Interviewer: What is the target, and where is the site?

Designer: It is a bacterial enamine/imine deaminase, and the binder, a nanobody, is modelled against a largely helical patch. All structures and binding effects here are computed and would need confirming by experiment.

Interviewer: The target sequence is: MKIINTVNAPKAIGPYTQAILVNNTLYVSGQLPVELESGTKLDDVYAATLKCLSYILEIVSAAGMTKTNIVKCNVYLKDLDDFAIMNKAYGEFFSDHKPARVAIEVSKLPKDVVVEIDCIAAI

The starting nanobody, our first reference, is: QVQLQESGGGLVQPGGSLRLSCAASGSGVSEYAFGWYRQPPGKQREWVATITRKGKAYYADSVKGRFAISRDNAKNTVYLQMNDLKPEDTAVYYCNAENMLPESWGQGTQVTVSS

This is the structural model for those sequences.
């Protein structure tokens, strides 16, 4: 078991880590669409989705994996009315790669953000 | 299945304005977000703007501040107000119900910006 950390994604604030690598499978904690320097949240769902995914990729890369090693994403939306916009940003980010996915509406997210995304990556 | 008919294109001088309309018909129109896309000559179709079911609007960077998307659910119509038009906005413009399966594209409406 290996703990993965990178300065290029938000620090873990609480009893969790950015990711854990076990038997060639990487479990990545939920990423919030906040700026590293200021902590300011992004309220534009398109930009927020890309930000979450960019942090996921930073963490995945720190574990020696690539975008195509991402096999599952869980997308949590504050408002499912934003699904089409999230989906557009998500599709732009992954291009030809299509991880398994869940996308659901939740009653509340940390920092009252509009989207949170976690993932599983594997070799 | 939603059917879409674009209209309102034309020839306009740089700096001019046009308003495109997209008439939507068929079952479930109110359940979709709608997008405007454009295909410039010799290029791939690109996203321009999206309006959600509840009326939130999103834009590609190249059109922010110049274009405005809106919808009138009573008329099942989506609009694209295009201001401060530039030669690079020349394209065939299409509307689409976002994430509809199967995907279908109509004939579009031609916008030409030239002096």
């Amino acid at each position: 078991m290996k703990i993965i950390n990178t300065v290029n994604a938000p620090k873990a604030i609480g009893p969790y880590t950015q990711a854990i690598l076990v038997n060639n499978t990487l479990y990545v904690s939920g990423q919030l669409p906040v700026e590293l320097e200021s902590g300011t949240k992004l309220d534009d769902v398109y930009a927020a989705t890309l930000k979450c995914l960019s942090y996921i990729l930073e963490i995945v890369s720190a574990a020696g994996m690539t975008k195509t090693n991402i096999v599952k994403c869980n997308v949590y939306l504050k408002d499912l009315d934003d699904f089409a916009i999230m989906n557009k940003a998500y599709g732009e980010f992954f291009s030809d790669h299509k991880p398994a996915r869940v996308a659901i509406e939740v009653s509340k997210l940390p920092k009252d953000v509009v989207v949170e995304i976690d993932c599983i990556a594997a070799i | 299945q939603v059917q879409l008919q674009e209209s309102g294109g034309g020839l306009v001088q740089p700096g001019g304005s046009l308003r495109l309309s997209c008439a939507a018909s068929g079952s479930g129109v109110s359940e979709y977000a709608f997008g405007w896309y454009r295909q410039p000559p010799g290029k791939q179709r690109e996203w321009v703007a999206t309006i959600t079911r509840k009326g939130k609007a999103y834009y590609a960077d190249s059109v922010k501040g110049r274009f405005a998307i809106s919808r009138d659910n009573a008329k099942n119509t989506v609009y694209l107000q295009m201001n401060d038009l530039k030669p690079e906005d020349t394209a065939v413009y299409y509307c689409n119900a976002e994430n509809m399966l199967p995907e279908s594209w109509g004939q579009g409406t031609q916008v030409t910006v030239s002096s």

Numbering runs sequentially along each chain, and changes are always the binder's. In CDR3, N99 rests against target F83. Is N99T likely to hurt the interaction?

Designer: Yes, it is predicted to, so N99 stays. No reliable pose emerges; perhaps branched threonine fits poorly beside that ring.

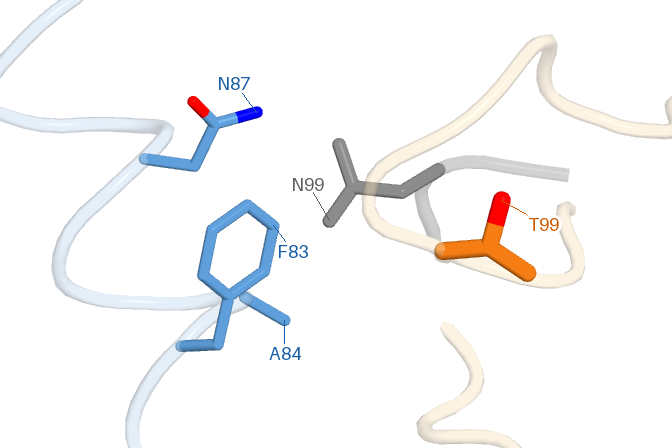
N99T near target F83 and A84, with the old side chain gray, the new one orange and target residues blue. Here and below, any dashes link polar atoms that lie close in one sampled model; a bond that most other predictions lack is treated as absent in the text.

Interviewer: In CDR2, R53 makes a salt bridge and backbone hydrogen bond to target D81, while Y58 hydrogen-bonds to target D82 and touches target I85. Which way does binding move with R53A+Y58H?

Designer: Upward, in the prediction, making this the reference. A53 keeps the backbone bond, so that bridge seems dispensable. H58 bonds to target D44 and meets target Y46 and I85. Neither change can be credited alone.

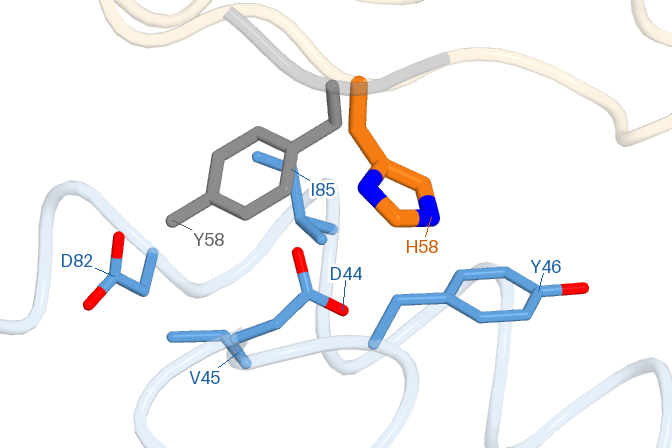
Y58H among target D44, Y46, D82 and I85.

Interviewer: A57 has no lasting contact. True or false: A57I would impair recognition?

Designer: False; predicted recognition improves, and I57 joins the reference. It grazes target I85, which hardly explains the gain.

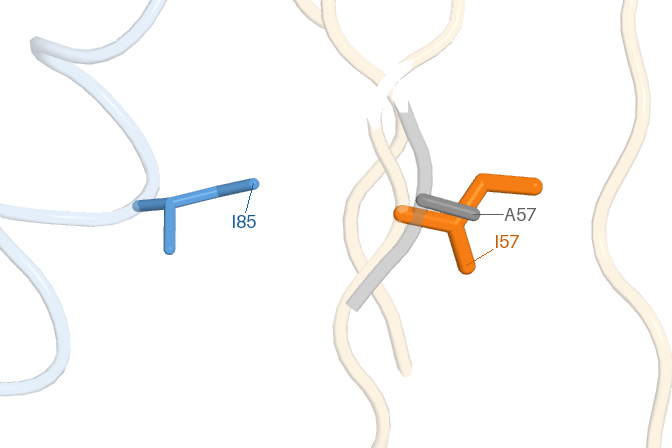
A57I beside target I85.

Interviewer: Would I57L, replacing that grazing residue, raise or lower binding?

Designer: Lower it, by the prediction, so I57 stays. Leucine makes no stable contact. T50 gains packing, but T52, K56 and H58 each lose some, suggesting the loop shifts.

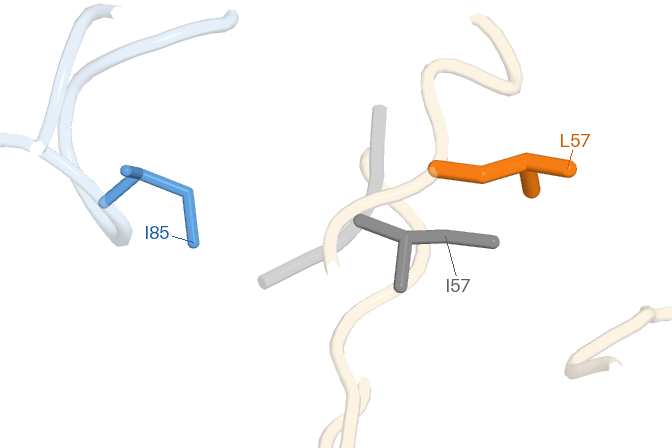
I57L beside target I85.

Interviewer: K56 salt-bridges target D82, and H58 lies against target Y46 and I85. Does K56R+H58A strengthen the hold?

Designer: Yes, modelled binding strengthens, and both are kept. R56 bridges target D79, D81 and D82, A58 preserves histidine's packing, and framework Y37 settles against target K88. Arginine's broad charged group plausibly suits the acidic cluster, though this round doesn't separate the changes.

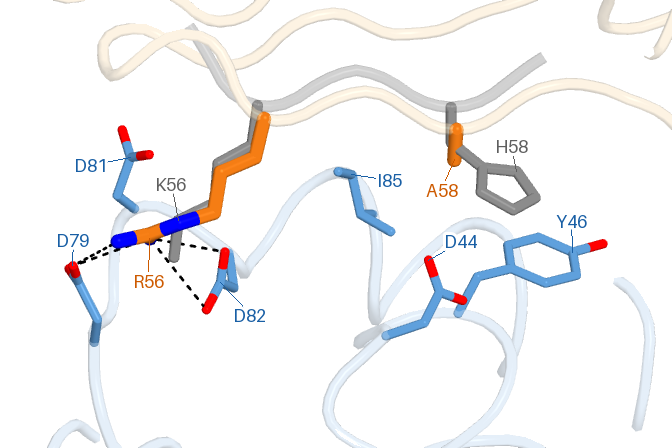
K56R+H58A with target Y46, D79, D81, D82 and I85.

Interviewer: With A58 against target Y46 and I85, does restoring tyrosine through A58Y improve or worsen binding?

Designer: It worsens predicted binding sharply, so alanine stays. Tyrosine regains its bond to target D82, but Y37, W47 and T52 lose packing. Its bulk probably pushes the surfaces apart.

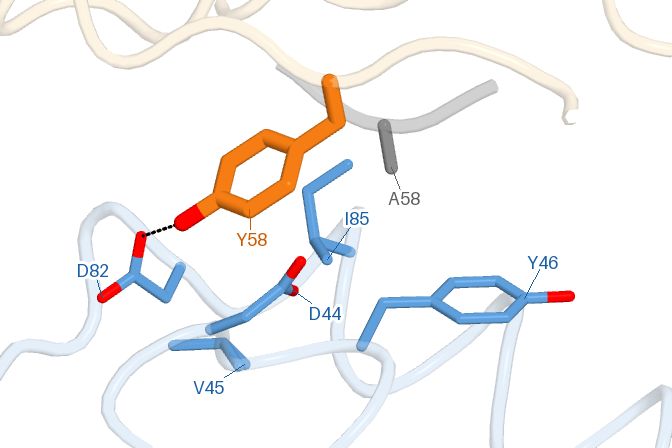
A58Y among target Y46, D82 and I85.

Interviewer: In CDR3, E98 touches target A84 and salt-bridges target K88. Is E98R likely to hurt?

Designer: Yes, the expected loss is large, and E98 remains. Arginine finds no lasting partner, presumably because it brings positive charge toward a lysine.

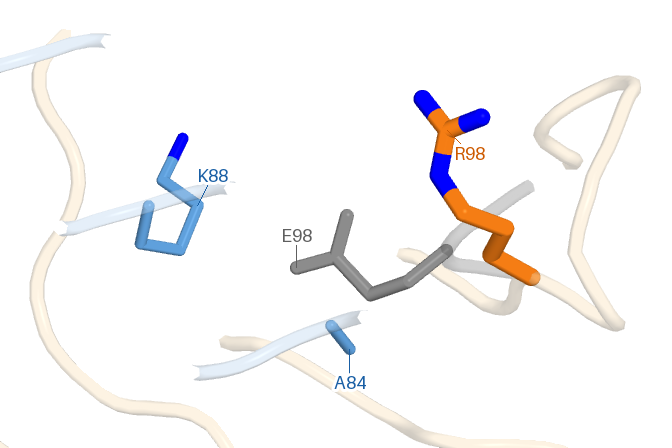
E98R near target A84 and K88.

Interviewer: T50, in CDR2, brushes target A84, I85 and K88. Where does T50K take binding?

Designer: Steeply downward in the model, so it is dropped. The pose becomes uncertain; a long, charged side chain probably lacks room here.

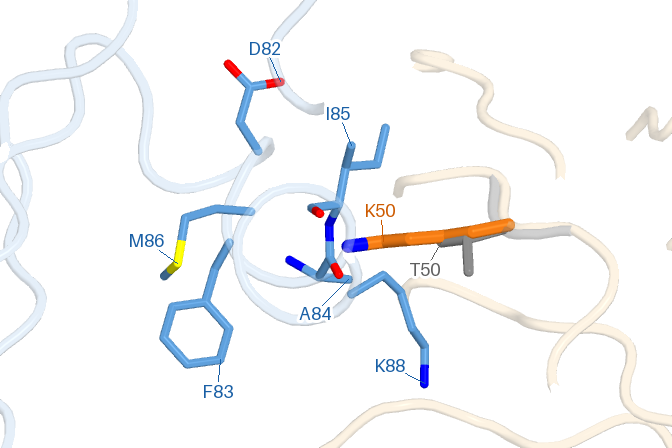
T50K overlaid on the earlier pose, near target A84, I85 and K88.

Interviewer: T52 hydrogen-bonds to target D81 and packs against it and target I85. K54 bridges target D79 and makes a backbone bond to target D81. T52R+K54R would impair recognition: true?

Designer: True, the predicted damage is severe, and neither is kept. There is no dependable pose. Crowding at 52 is plausible, but either change could contribute.

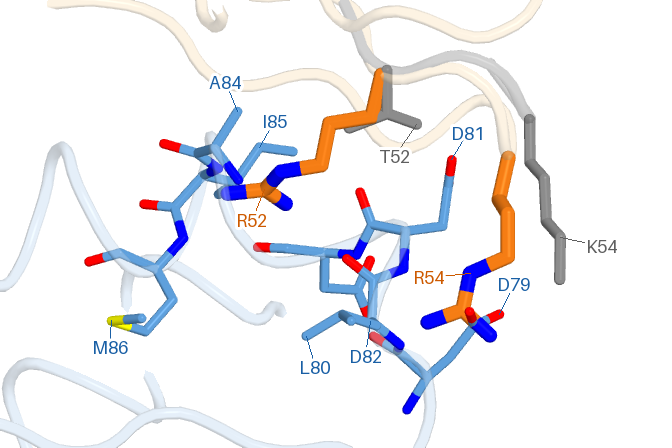
T52R+K54R overlaid on the earlier pose, near target D79, D81 and I85.

Interviewer: I57 skims target I85. Would I57P raise or lower binding?

Designer: Neither; computed binding is about unchanged, and I57 stays. Proline skims the same residue, while R56 and A58 lose some packing. Since proline matches isoleucine and leucine doesn't, local shape may matter more than hydrophobicity.

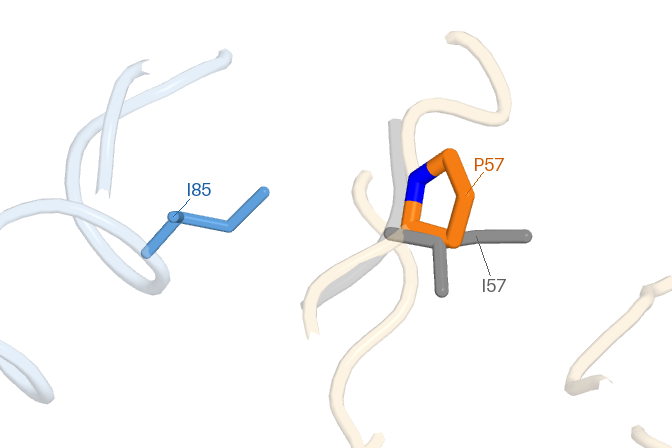
I57P beside target I85.

Interviewer: T52 meets target D81 and I85, and E98 meets target A84 and K88. Does T52R+E98V tighten the hold?

Designer: No, predicted binding is much weaker, and the reference stands. No clear pose forms. Valine cannot make the salt bridge, and arginine may crowd the helix.

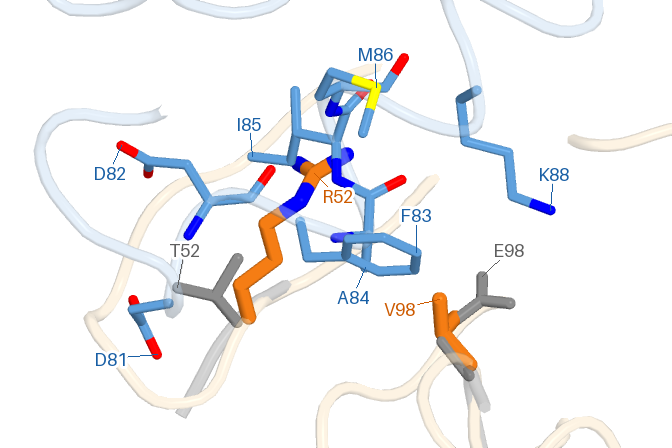
T52R+E98V overlaid on the earlier pose, near target D81, I85 and K88.

Interviewer: R56 pairs with the target's aspartates, and E98 with target K88. Does R56E+E98D improve or worsen things?

Designer: It worsens modelled binding greatly, so both are discarded. Without a trustworthy pose, I can only infer that the aspartates repel E56 and that shorter D98 may not reach its partner.

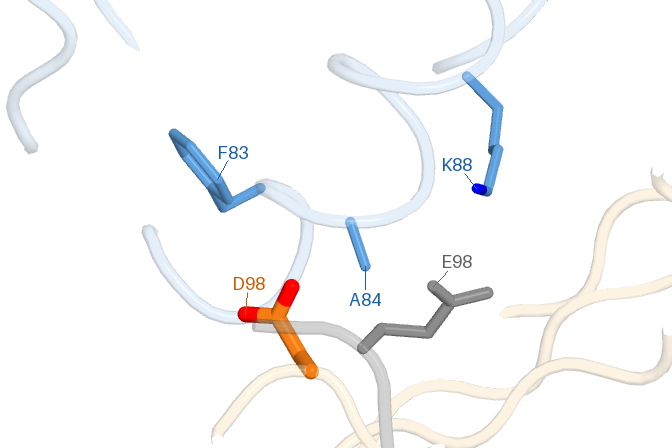
E98D overlaid on the earlier pose, near target A84 and K88.

Interviewer: A33, in CDR1, lightly touches target A84, as CDR3's M100 does target F83. Is A33W+M100I likely to hurt?

Designer: Yes, badly, by the prediction; neither carries forward. Tryptophan bonds to target D81 and packs there and against target F83 and A84, but I100 loses contact and Y37 loses packing against target K88. The added bulk may disturb the overall seating.

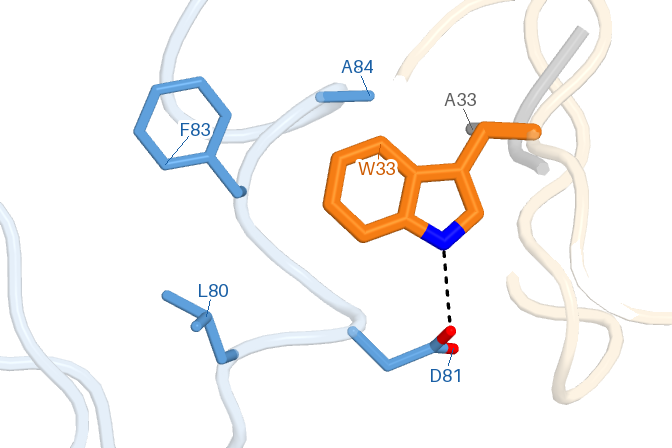
A33W near target D81, F83 and A84.

Interviewer: T52 sits against target D81 and I85. Which direction does binding move with T52H alone?

Designer: Far downward, as computed, so threonine stays. The pose is unresolved, suggesting a ring is too large for this spot.

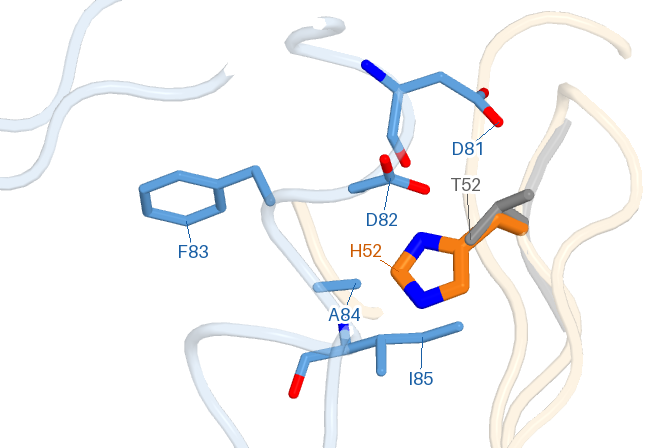
T52H overlaid on the earlier pose, near target D81 and I85.

Interviewer: T52Y+R56N replaces that threonine and the arginine bridging the target's aspartates. Is it true that recognition would suffer?

Designer: True, it is expected to suffer heavily, and the reference holds. No convincing pose appears. Tyrosine probably crowds the helix, while neutral asparagine cannot form salt bridges.

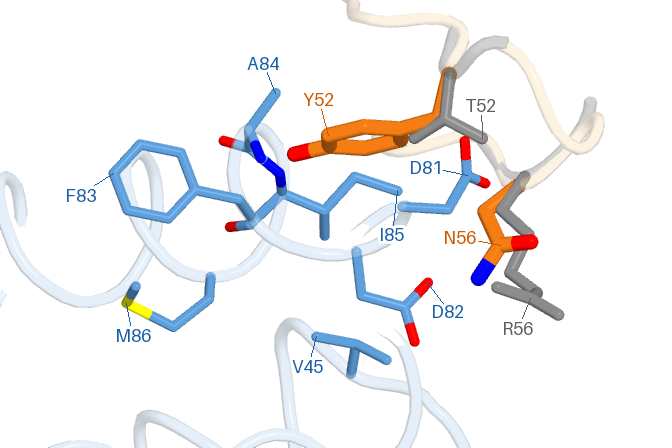
T52Y+R56N overlaid on the earlier pose, near target D81, D82 and I85.

Interviewer: P102, in CDR3, has no persistent target contact. Would P102S raise or lower binding?

Designer: Raise it, the prediction says, giving a new reference. Serine makes no steady contact either, but M100 now reaches target L80. Removing proline may let the loop settle closer.

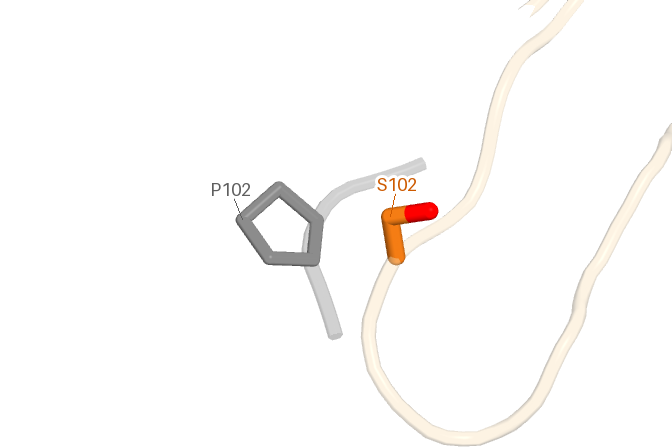
P102S, with the old binder overlaid on the new pose and no target residue close enough to draw.

Interviewer: T52 bonds to target D81, and both it and I57 touch target I85. Does T52F+I57V strengthen binding?

Designer: No, predicted binding weakens greatly, so both are dropped. The placement is unreliable. Phenylalanine adds bulk and lacks threonine's hydroxyl, a likely cause, though valine's share is unknown.

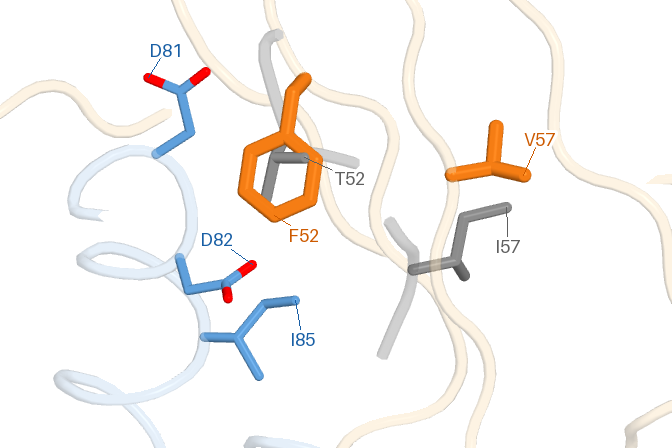
T52F+I57V near target D81, D82 and I85.

Interviewer: A33 brushes target A84, and I57 target I85. Does A33I+I57V improve or worsen binding?

Designer: It worsens it markedly in the model, leaving the reference unchanged. I33 presses against target A84 and V57 keeps the light touch, but E98 loses target A84 and K88. Isoleucine may displace the glutamate.

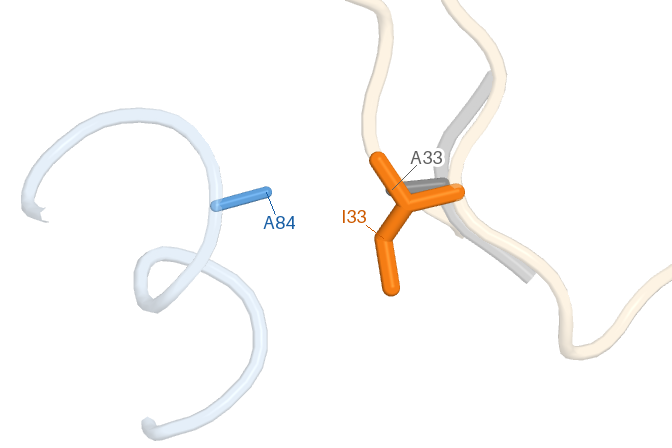
A33I beside target A84.

Interviewer: T50 and T52 both lean on target I85, and T52 bonds to target D81. Is T50S+T52S likely to hurt?

Designer: Yes, it is predicted to, so the threonines stay. S52 retains the hydrogen bond but leaves target I85, and S50 only grazes target I85 and K88. The missing methyl groups probably supply useful packing.

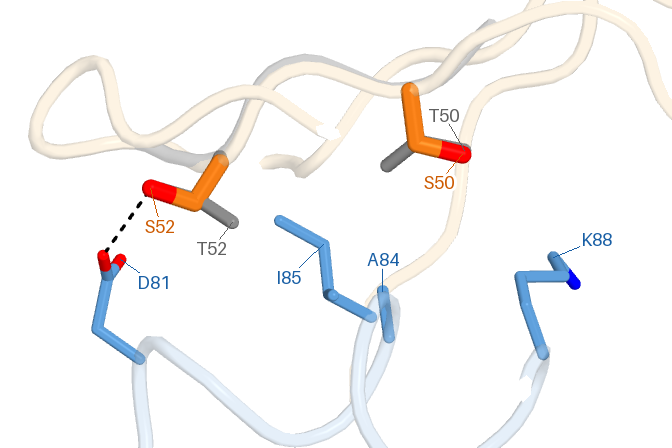
T50S+T52S near target D81, I85 and K88.

Interviewer: Which design comes out best overall?

Designer: The one carrying R53A+K56R+A57I+Y58A+P102S, predicted to bind far better than the start. Its sequence is: QVQLQESGGGLVQPGGSLRLSCAASGSGVSEYAFGWYRQPPGKQREWVATITAKGRIAYADSVKGRFAISRDNAKNTVYLQMNDLKPEDTAVYYCNAENMLSESWGQGTQVTVSS

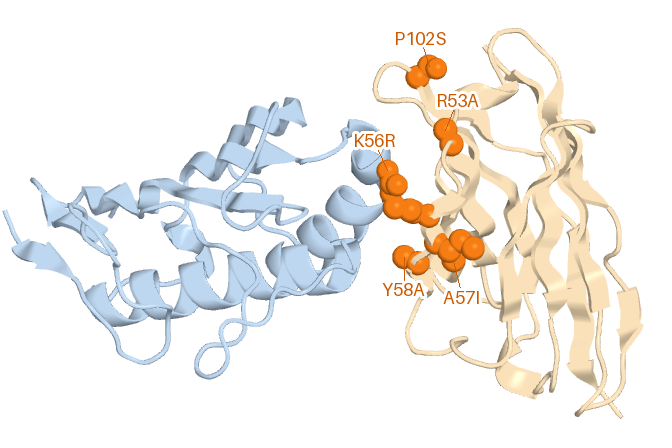
The final complex, with the target pale blue, the binder pale orange and side chains that differ from the start as orange spheres.

Interviewer: What does this target want from a binder?

Designer: The predictions favor matched charges around a close-fitting center. Positive K54 and R56 face the cluster of target D79, D81 and D82, while negative E98 pairs with target K88, supported by aromatic Y37 and W47. Compact T50, T52 and A58 cover target I85, with T52 also hydrogen-bonding to target D81. Hydrophobic M100 meets target L80 and F83, apparently helped by serine at 102. Isoleucine or proline suits 57, and alanine suffices for the backbone bond at 53.

They disfavor bulky residues at 52, lysine at 50, tyrosine at 58, leucine at 57, threonine at 99, reversing the charge at 98, and trimming both threonines to serine. Enlarging 33 or removing the positive charge at 56 also looks risky, though those appear only in paired changes.